Designing a minibinder against a MerR family regulator from Rhodobacterales

A methionine, with its flexible sulfur-containing side chain, sits among the leucines of a mostly helical site on the target, a MerR family transcriptional regulator from Rhodobacterales. Lysine and arginine add positive charge to this otherwise largely hydrophobic surface.

Target sequence, which may be one domain of the protein: MRKTEPDVDVVDIVSLQDLCRFCQADEAWVVELVEHGVLNPSGTTIQSWRFRGLSIVRAKKARRLNQDLGINAAGIAMVLDLLDQRDAILRKLP

Starting binder, 64 residues: SRQERRRAEILARAGDPNISPAELKEVLAELAAEYVERPDSMSPEERAQYERALIEAADLVLNQ

Computed backbone of the complex, before any changes:
């Protein structure tokens, strides 16, 4: 099989504990991100949460925005949503 | 109004090319708080100005 860009699919589904390890973040921080909609895992309880592998990238961005700019989880959610909207528009342009 | 003047001051500080990193951090926290807590008190133009400032700051952090 040809290798492809989605090698990240090997870690496509991760638990809260694994996400925290990959992002060097504590569970309380990740819970805050979920509460504000920055991350959207499947599952009904914290113990059953399953995150897509791309959540690792998003959590790292959130951590950098918090550390470098000092904005809280609510502000991070708004900023990342704005960036997502801009990126969606740019993807549709030639 | 007093809110409009405060927001204009926040945007002016955010656009200052000589702003220190510590002051930039404070200004961006103020931008986010106003954007999140008082969206209904902003005009559409003012809201768009805040959104652009937030995007520019985030781009500097995330693309550097």
């Amino acid at each position: 099989m040809r290798k492809t860009e989605p090698d990240v699919d090997v870690v496509d589904i991760v638990s809260l504990q694994d996400l925290c390890r990959f992002c060097q973040a504590d569970e309380a921080w990740v819970v805050e991100l979920v509460e504000h909609g920055v991350l959207n895992p499947s599952g009904t309880t914290i113990q059953s949460w399953r995150f897509r592998g791309l959540s690792i990238v998003r959590a790292k961005k959130a951590r950098r925005l918090n550390q470098d700019l000092g904005i809280n989880a609510a502000g991070i959610a708004m900023v990342l949503d704005l960036l997502d909207q801009r990126d969606a528009i740019l993807r549709k342009l030639p | 109004s007093r809110q409009e003047r405060r927001r204009a001051e926040i945007l002016a500080r955010a656009g200052d090319p000589n702003i220190s990193p510590a002051e930039l951090k404070e200004v961006l926290a103020e931008l986010a708080a106003e954007y999140v807590e008082r969206p209904d008190s902003m005009s559409p133009e003012e809201r768009a100005q805040y959104e652009r400032a937030l995007i520019e700051a985030a781009d500097l952090v995330l693309n550097q």

All structures and binding outcomes here are computational predictions, with no affinity measurements behind them.

That methionine is target M78. In the starting model, binder helix 2 meets target L69, I71, A74, M78 and L82. Helix 3 reaches from target L82 and R86 across to K61, R64 and L65, with a salt bridge between binder D59 and target R86. Each mutant is made from, and compared with, the best design so far, called the template. Mutations are always in the binder.

1. L54→Y puts an aromatic ring in place of a helix 3 leucine that rests against target V79 and L82. The mutant is expected to be a much weaker binder. It has no reliably modelled position on the target, so the tyrosine's contacts are unknown. The ring may be too bulky for this spot, or its hydroxyl poorly suited to aliphatic neighbours.

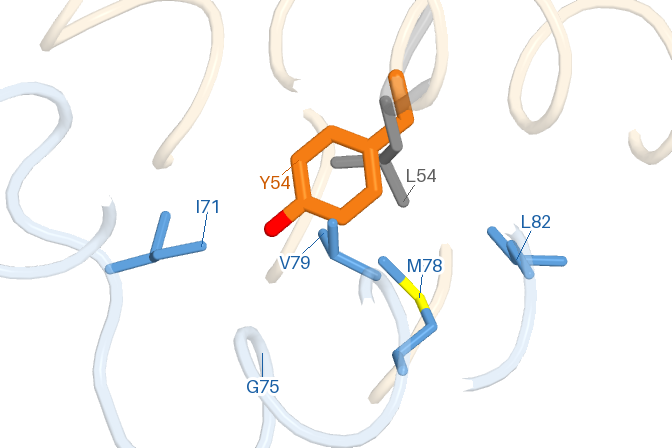
L54→Y near target M78, V79 and L82, with the old side chain in gray, the new one in orange and target residues in blue. Here and below, any dashes link polar atoms that lie close in one sampled model; a bond that most other predictions lack is treated as absent in the text.

2. Y35→L replaces a helix 2 tyrosine that lies against target M78 and L82. This is predicted to destabilize the complex. No dependable bound arrangement emerges. Leucine is hydrophobic but has less reach, and this template may rely on the surface that the ring covers.

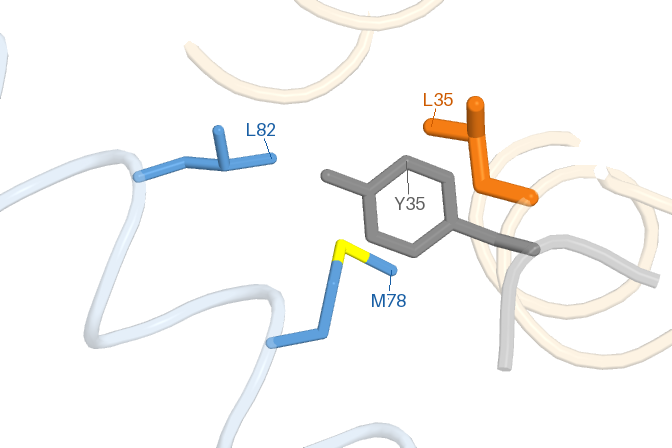
Y35→L beside target M78 and L82.

3. V61→L enlarges a helix 3 valine that touches target L65, D68 and L69 and hydrogen bonds through its backbone to target R64. A weaker binder is expected. The docking becomes uncertain, but one possibility is that leucine, which branches farther from the backbone, fits this patch less well.

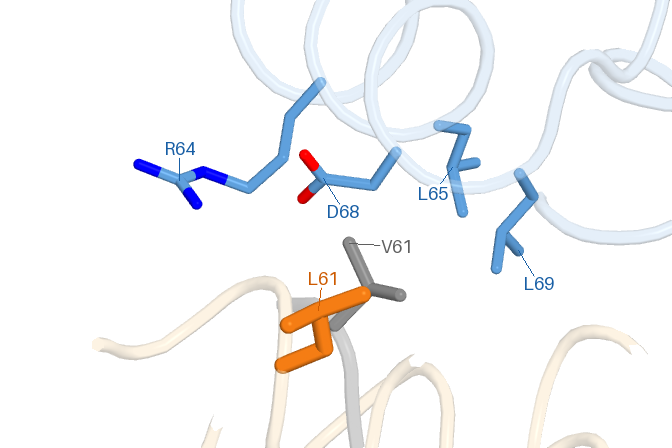
V61→L with target R64, L65, D68 and L69.

4. V61→I changes the same valine, with its contacts to target L65, D68 and L69 and its backbone bond to R64. The mutation is predicted to stabilize the complex, and this mutant becomes the template. I61 keeps those neighbours and leans on R64 in place of the hydrogen bond, while binder A58 gains contact with target L83. Since leucine and isoleucine are the same size, shape is the likely difference: isoleucine adds a carbon while keeping valine's β-branch.

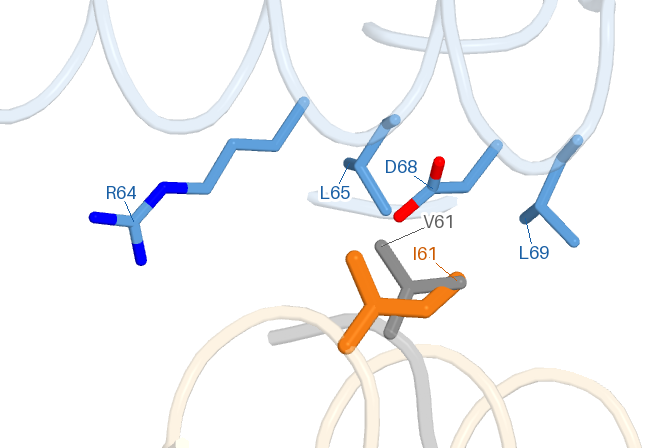
V61→I with target R64, L65, D68 and L69.

5. L60→V shortens a helix 3 leucine that has no consistent contact with the target. The result is expected to be a much weaker binder, and it cannot be placed on the target with confidence. Interface contacts do not explain this. Valine's lower helix propensity, or lost packing within the binder, could be responsible.

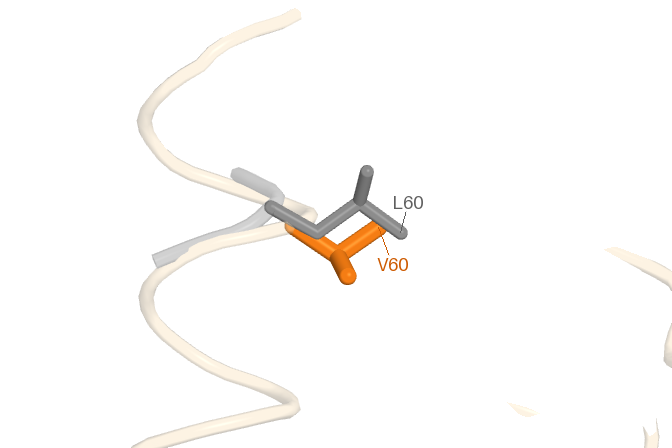
L60→V, with no target residue near enough to draw.

6. K25→R exchanges one positive residue for another on helix 2, where the template's lysine lies against target D68. This is predicted to destabilize the complex severely. The binding geometry is unresolved. Keeping the charge is apparently not enough, perhaps because the broad guanidinium group fits less easily than lysine's slim tip.

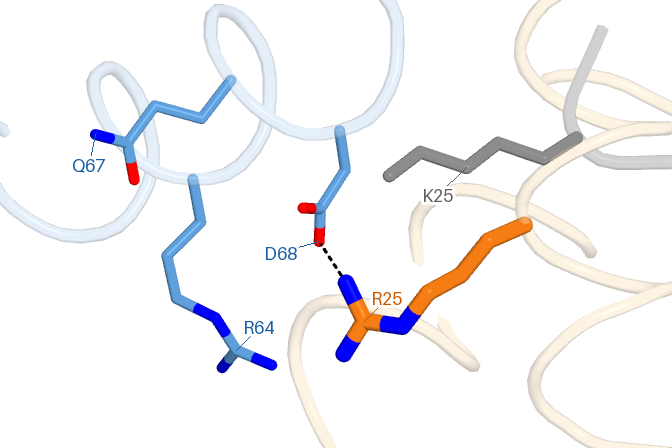
K25→R near target R64, Q67 and D68.

7. P39→I replaces a loop proline that touches target M78. A much weaker binder is expected. I39 still meets M78 and binder A32 gains contact with target I71, but binder I61 loses its packing against target R64. Proline restricts the backbone, so removing it may alter how the loop positions the two binding helices.

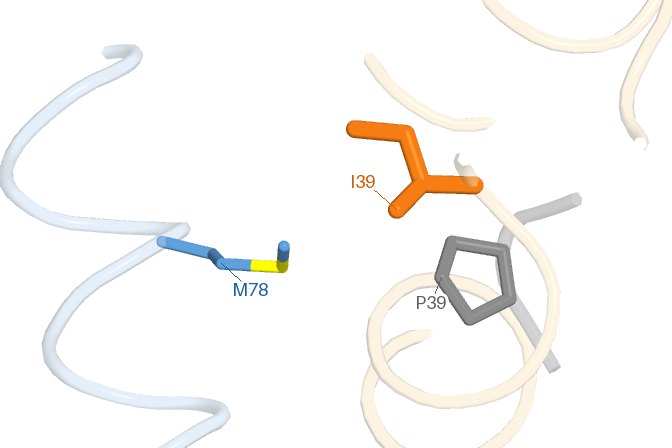
P39→I beside target M78.

8. A32→V adds bulk to a helix 2 alanine that only grazes target L69 and I71 in the template. The mutation is predicted to destabilize the complex greatly. V32 settles against target I71 and G75, and binder K25 reaches L69, but binder I61 no longer presses on target R64 or L69. The larger side chain may act as a wedge, making local contacts at the expense of helix 3.

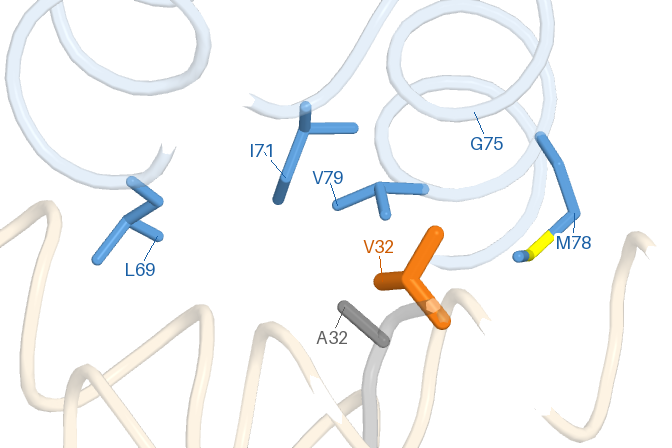
A32→V among target L69, I71, G75, M78 and V79.

9. K25→E reverses the charge of the helix 2 lysine next to target D68. This mutant is expected to be a far weaker binder, and it yields no trustworthy bound structure. Repulsion from D68 is plausible, although arginine's result suggests that lysine's shape matters along with its charge.

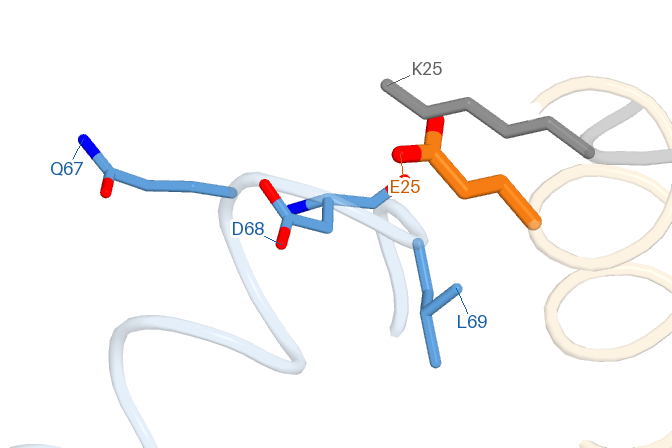
K25→E near target Q67, D68 and L69.

10. A32→I puts isoleucine at the alanine that brushes target L69 and I71. Strong destabilization of the complex is predicted. The model is too uncertain to assign new contacts. Together with valine, this suggests that position 32 has little room for a β-branched side chain; both replacements also favor helices less than alanine does.

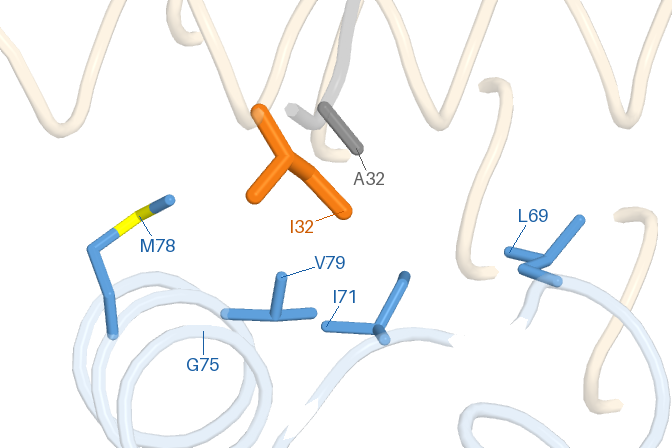
A32→I among target L69, I71, G75, M78 and V79.

11. L28→A trims a helix 2 leucine that makes only light contact with target L69 in the template. The mutant is expected to be a weaker binder. A28 still skims L69, and binder A29 now touches it too, so the contacts give no clear explanation. Leucine may bury hydrophobic surface or support the binder's fold in a way alanine cannot.

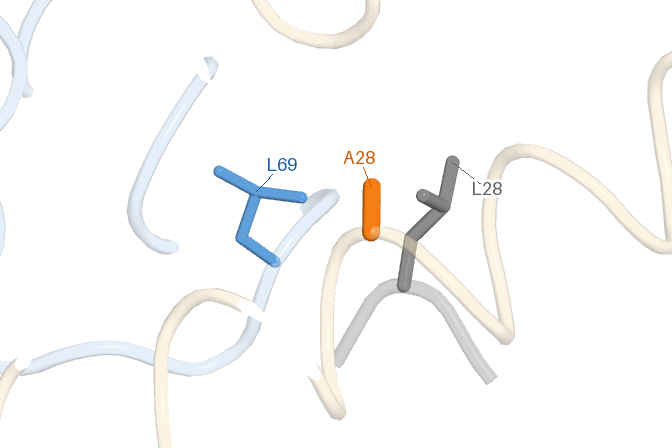
L28→A beside target L69.

12. E51→W swaps a helix 3 glutamate lying against target L82 for a large aromatic residue. It is predicted to destabilize the complex markedly, and no convincing binding mode is found. Although L82 is hydrophobic, the rigid indole may need more space than the flexible glutamate leaves behind.

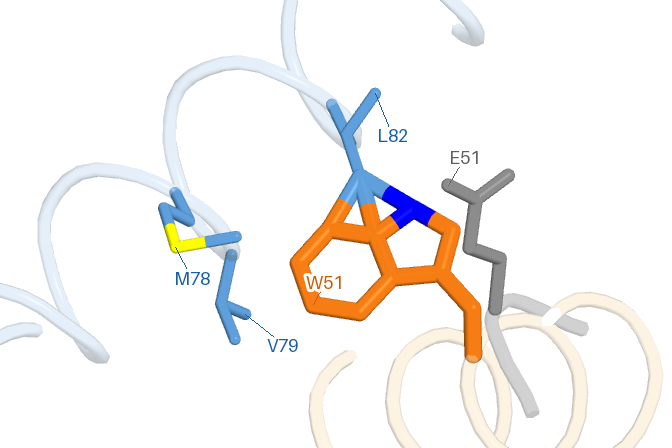
E51→W near target M78, V79 and L82.

13. L54→I moves the branch point of a helix 3 leucine that, in the current template, has no persistent target contact. A stronger binder is expected, and the mutation joins V61→I in the template. I54 nestles against target M78, V79 and L82. Binder K25 gains target L69, while I61 gives up packing with target R64 and D68. Isoleucine probably presents a better shape to this hydrophobic patch without the bulk of tyrosine.

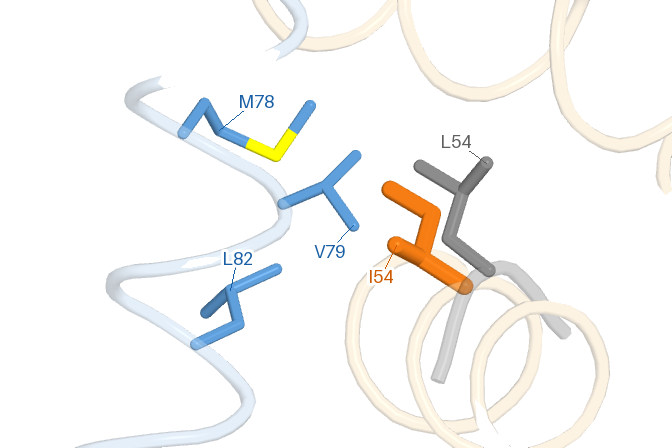
L54→I with target M78, V79 and L82.

14. Q64→M changes the binder's C-terminal residue, which lies beyond helix 3 and has no regular partner on the target. Predicted binding is essentially unchanged, so the template keeps glutamine. M64 makes only glancing contact with target R64, probably burying too little surface to matter.

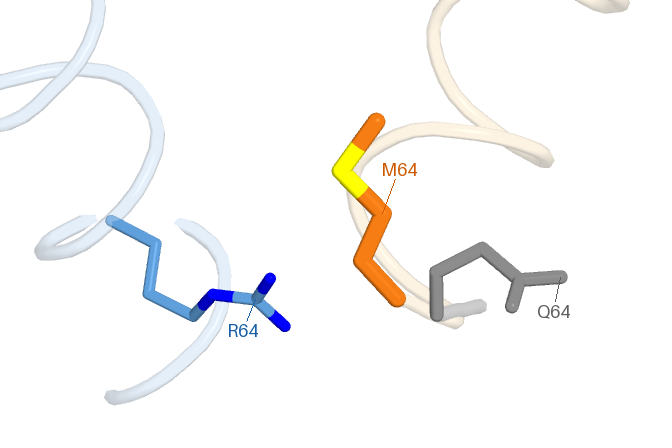
Binder Q64→M near target R64.

15. L62→M alters a helix 3 leucine that sits against target K61, R64 and L65 and makes a backbone hydrogen bond to R64. This is predicted to destabilize the complex substantially. M62 retains K61 and L65 but loses both the packing and the hydrogen bond with R64. Branched leucine may hold this end of the helix in place better than flexible methionine.

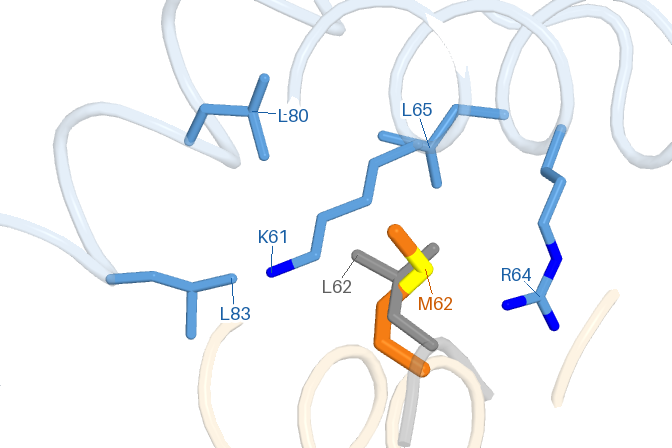
L62→M among target K61, R64, L65, L80 and L83.

16. Y35→L returns, now in the template carrying L54→I/V61→I, where the tyrosine touches target M78. The mutant is expected to bind about as well as the template, and tyrosine stays. L35 keeps the M78 contact. The contrast with mutant 2 may arise because Y35 no longer has a contact with target L82 to lose, and I54 now covers that patch.

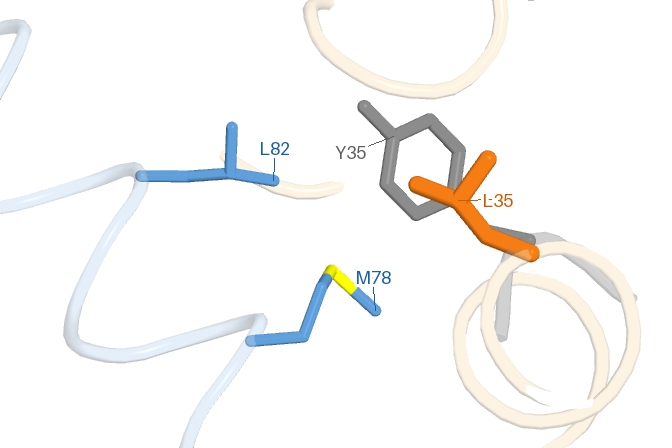
Y35→L beside target M78 and L82.

17. L28→W enlarges the helix 2 leucine, which now rests on target L69. A much weaker binder is expected. W28 still meets L69 and binder I61 regains target D68, so lost contacts do not account for the result. With alanine also unfavorable, the position seems to prefer a medium-sized hydrophobic residue.

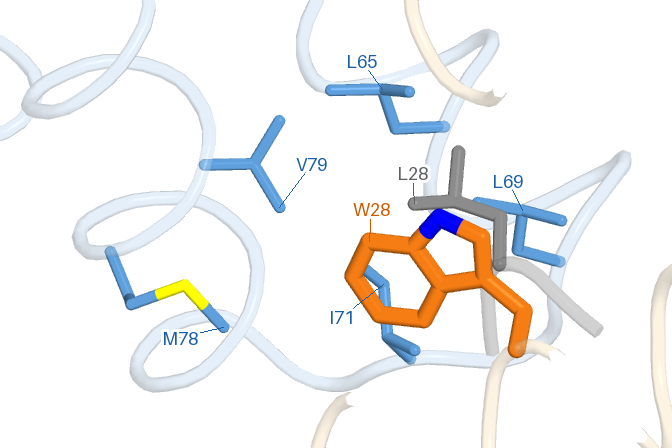
L28→W among target L65, L69, I71, M78 and V79.

The best design overall is L54→I/V61→I, which is expected to be a much stronger binder than the starting design and has a confidently modelled interface.

Final sequence: SRQERRRAEILARAGDPNISPAELKEVLAELAAEYVERPDSMSPEERAQYERAIIEAADLILNQ

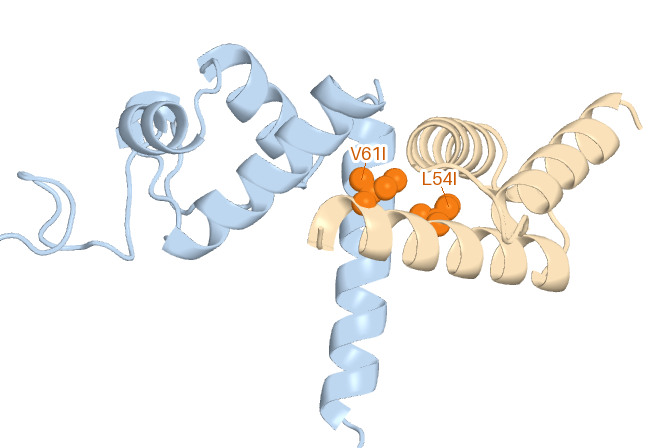
The whole final complex, with the target in pale blue, the binder in pale orange and the changed side chains, I54 and I61, as orange spheres.

For this target, the predictions favor closely fitted aliphatic side chains along binder helix 3. Isoleucine suits position 54, against target M78, V79 and L82, and position 61, against target L69. Leucine suits position 62, beside target K61, R64 and L65, and the backbones of binder residues 61 and 62 hydrogen bond to R64. Binder E51, I55 and A58 cover the region of target L82, L83 and R86, and D59 pairs with R86, though positions 55, 58 and 59 are untested.

On helix 2, the predictions favor lysine at 25 and leucine at 28 facing target L69, with a small alanine at 32. Binder Y35 and the untested V36 meet target M78; leucine is tolerated at 35 in the final background but not in the starting one.

The changes to avoid, by these predictions, are large aromatics at 28, 51 or 54, alanine at 28, β-branched residues at 32, and arginine or glutamate at 25. Even conservative swaps, such as leucine at 61 or methionine at 62, are disfavored. Binder P39 and L60 are also best kept, possibly because they support the shape that presents both helices to the target.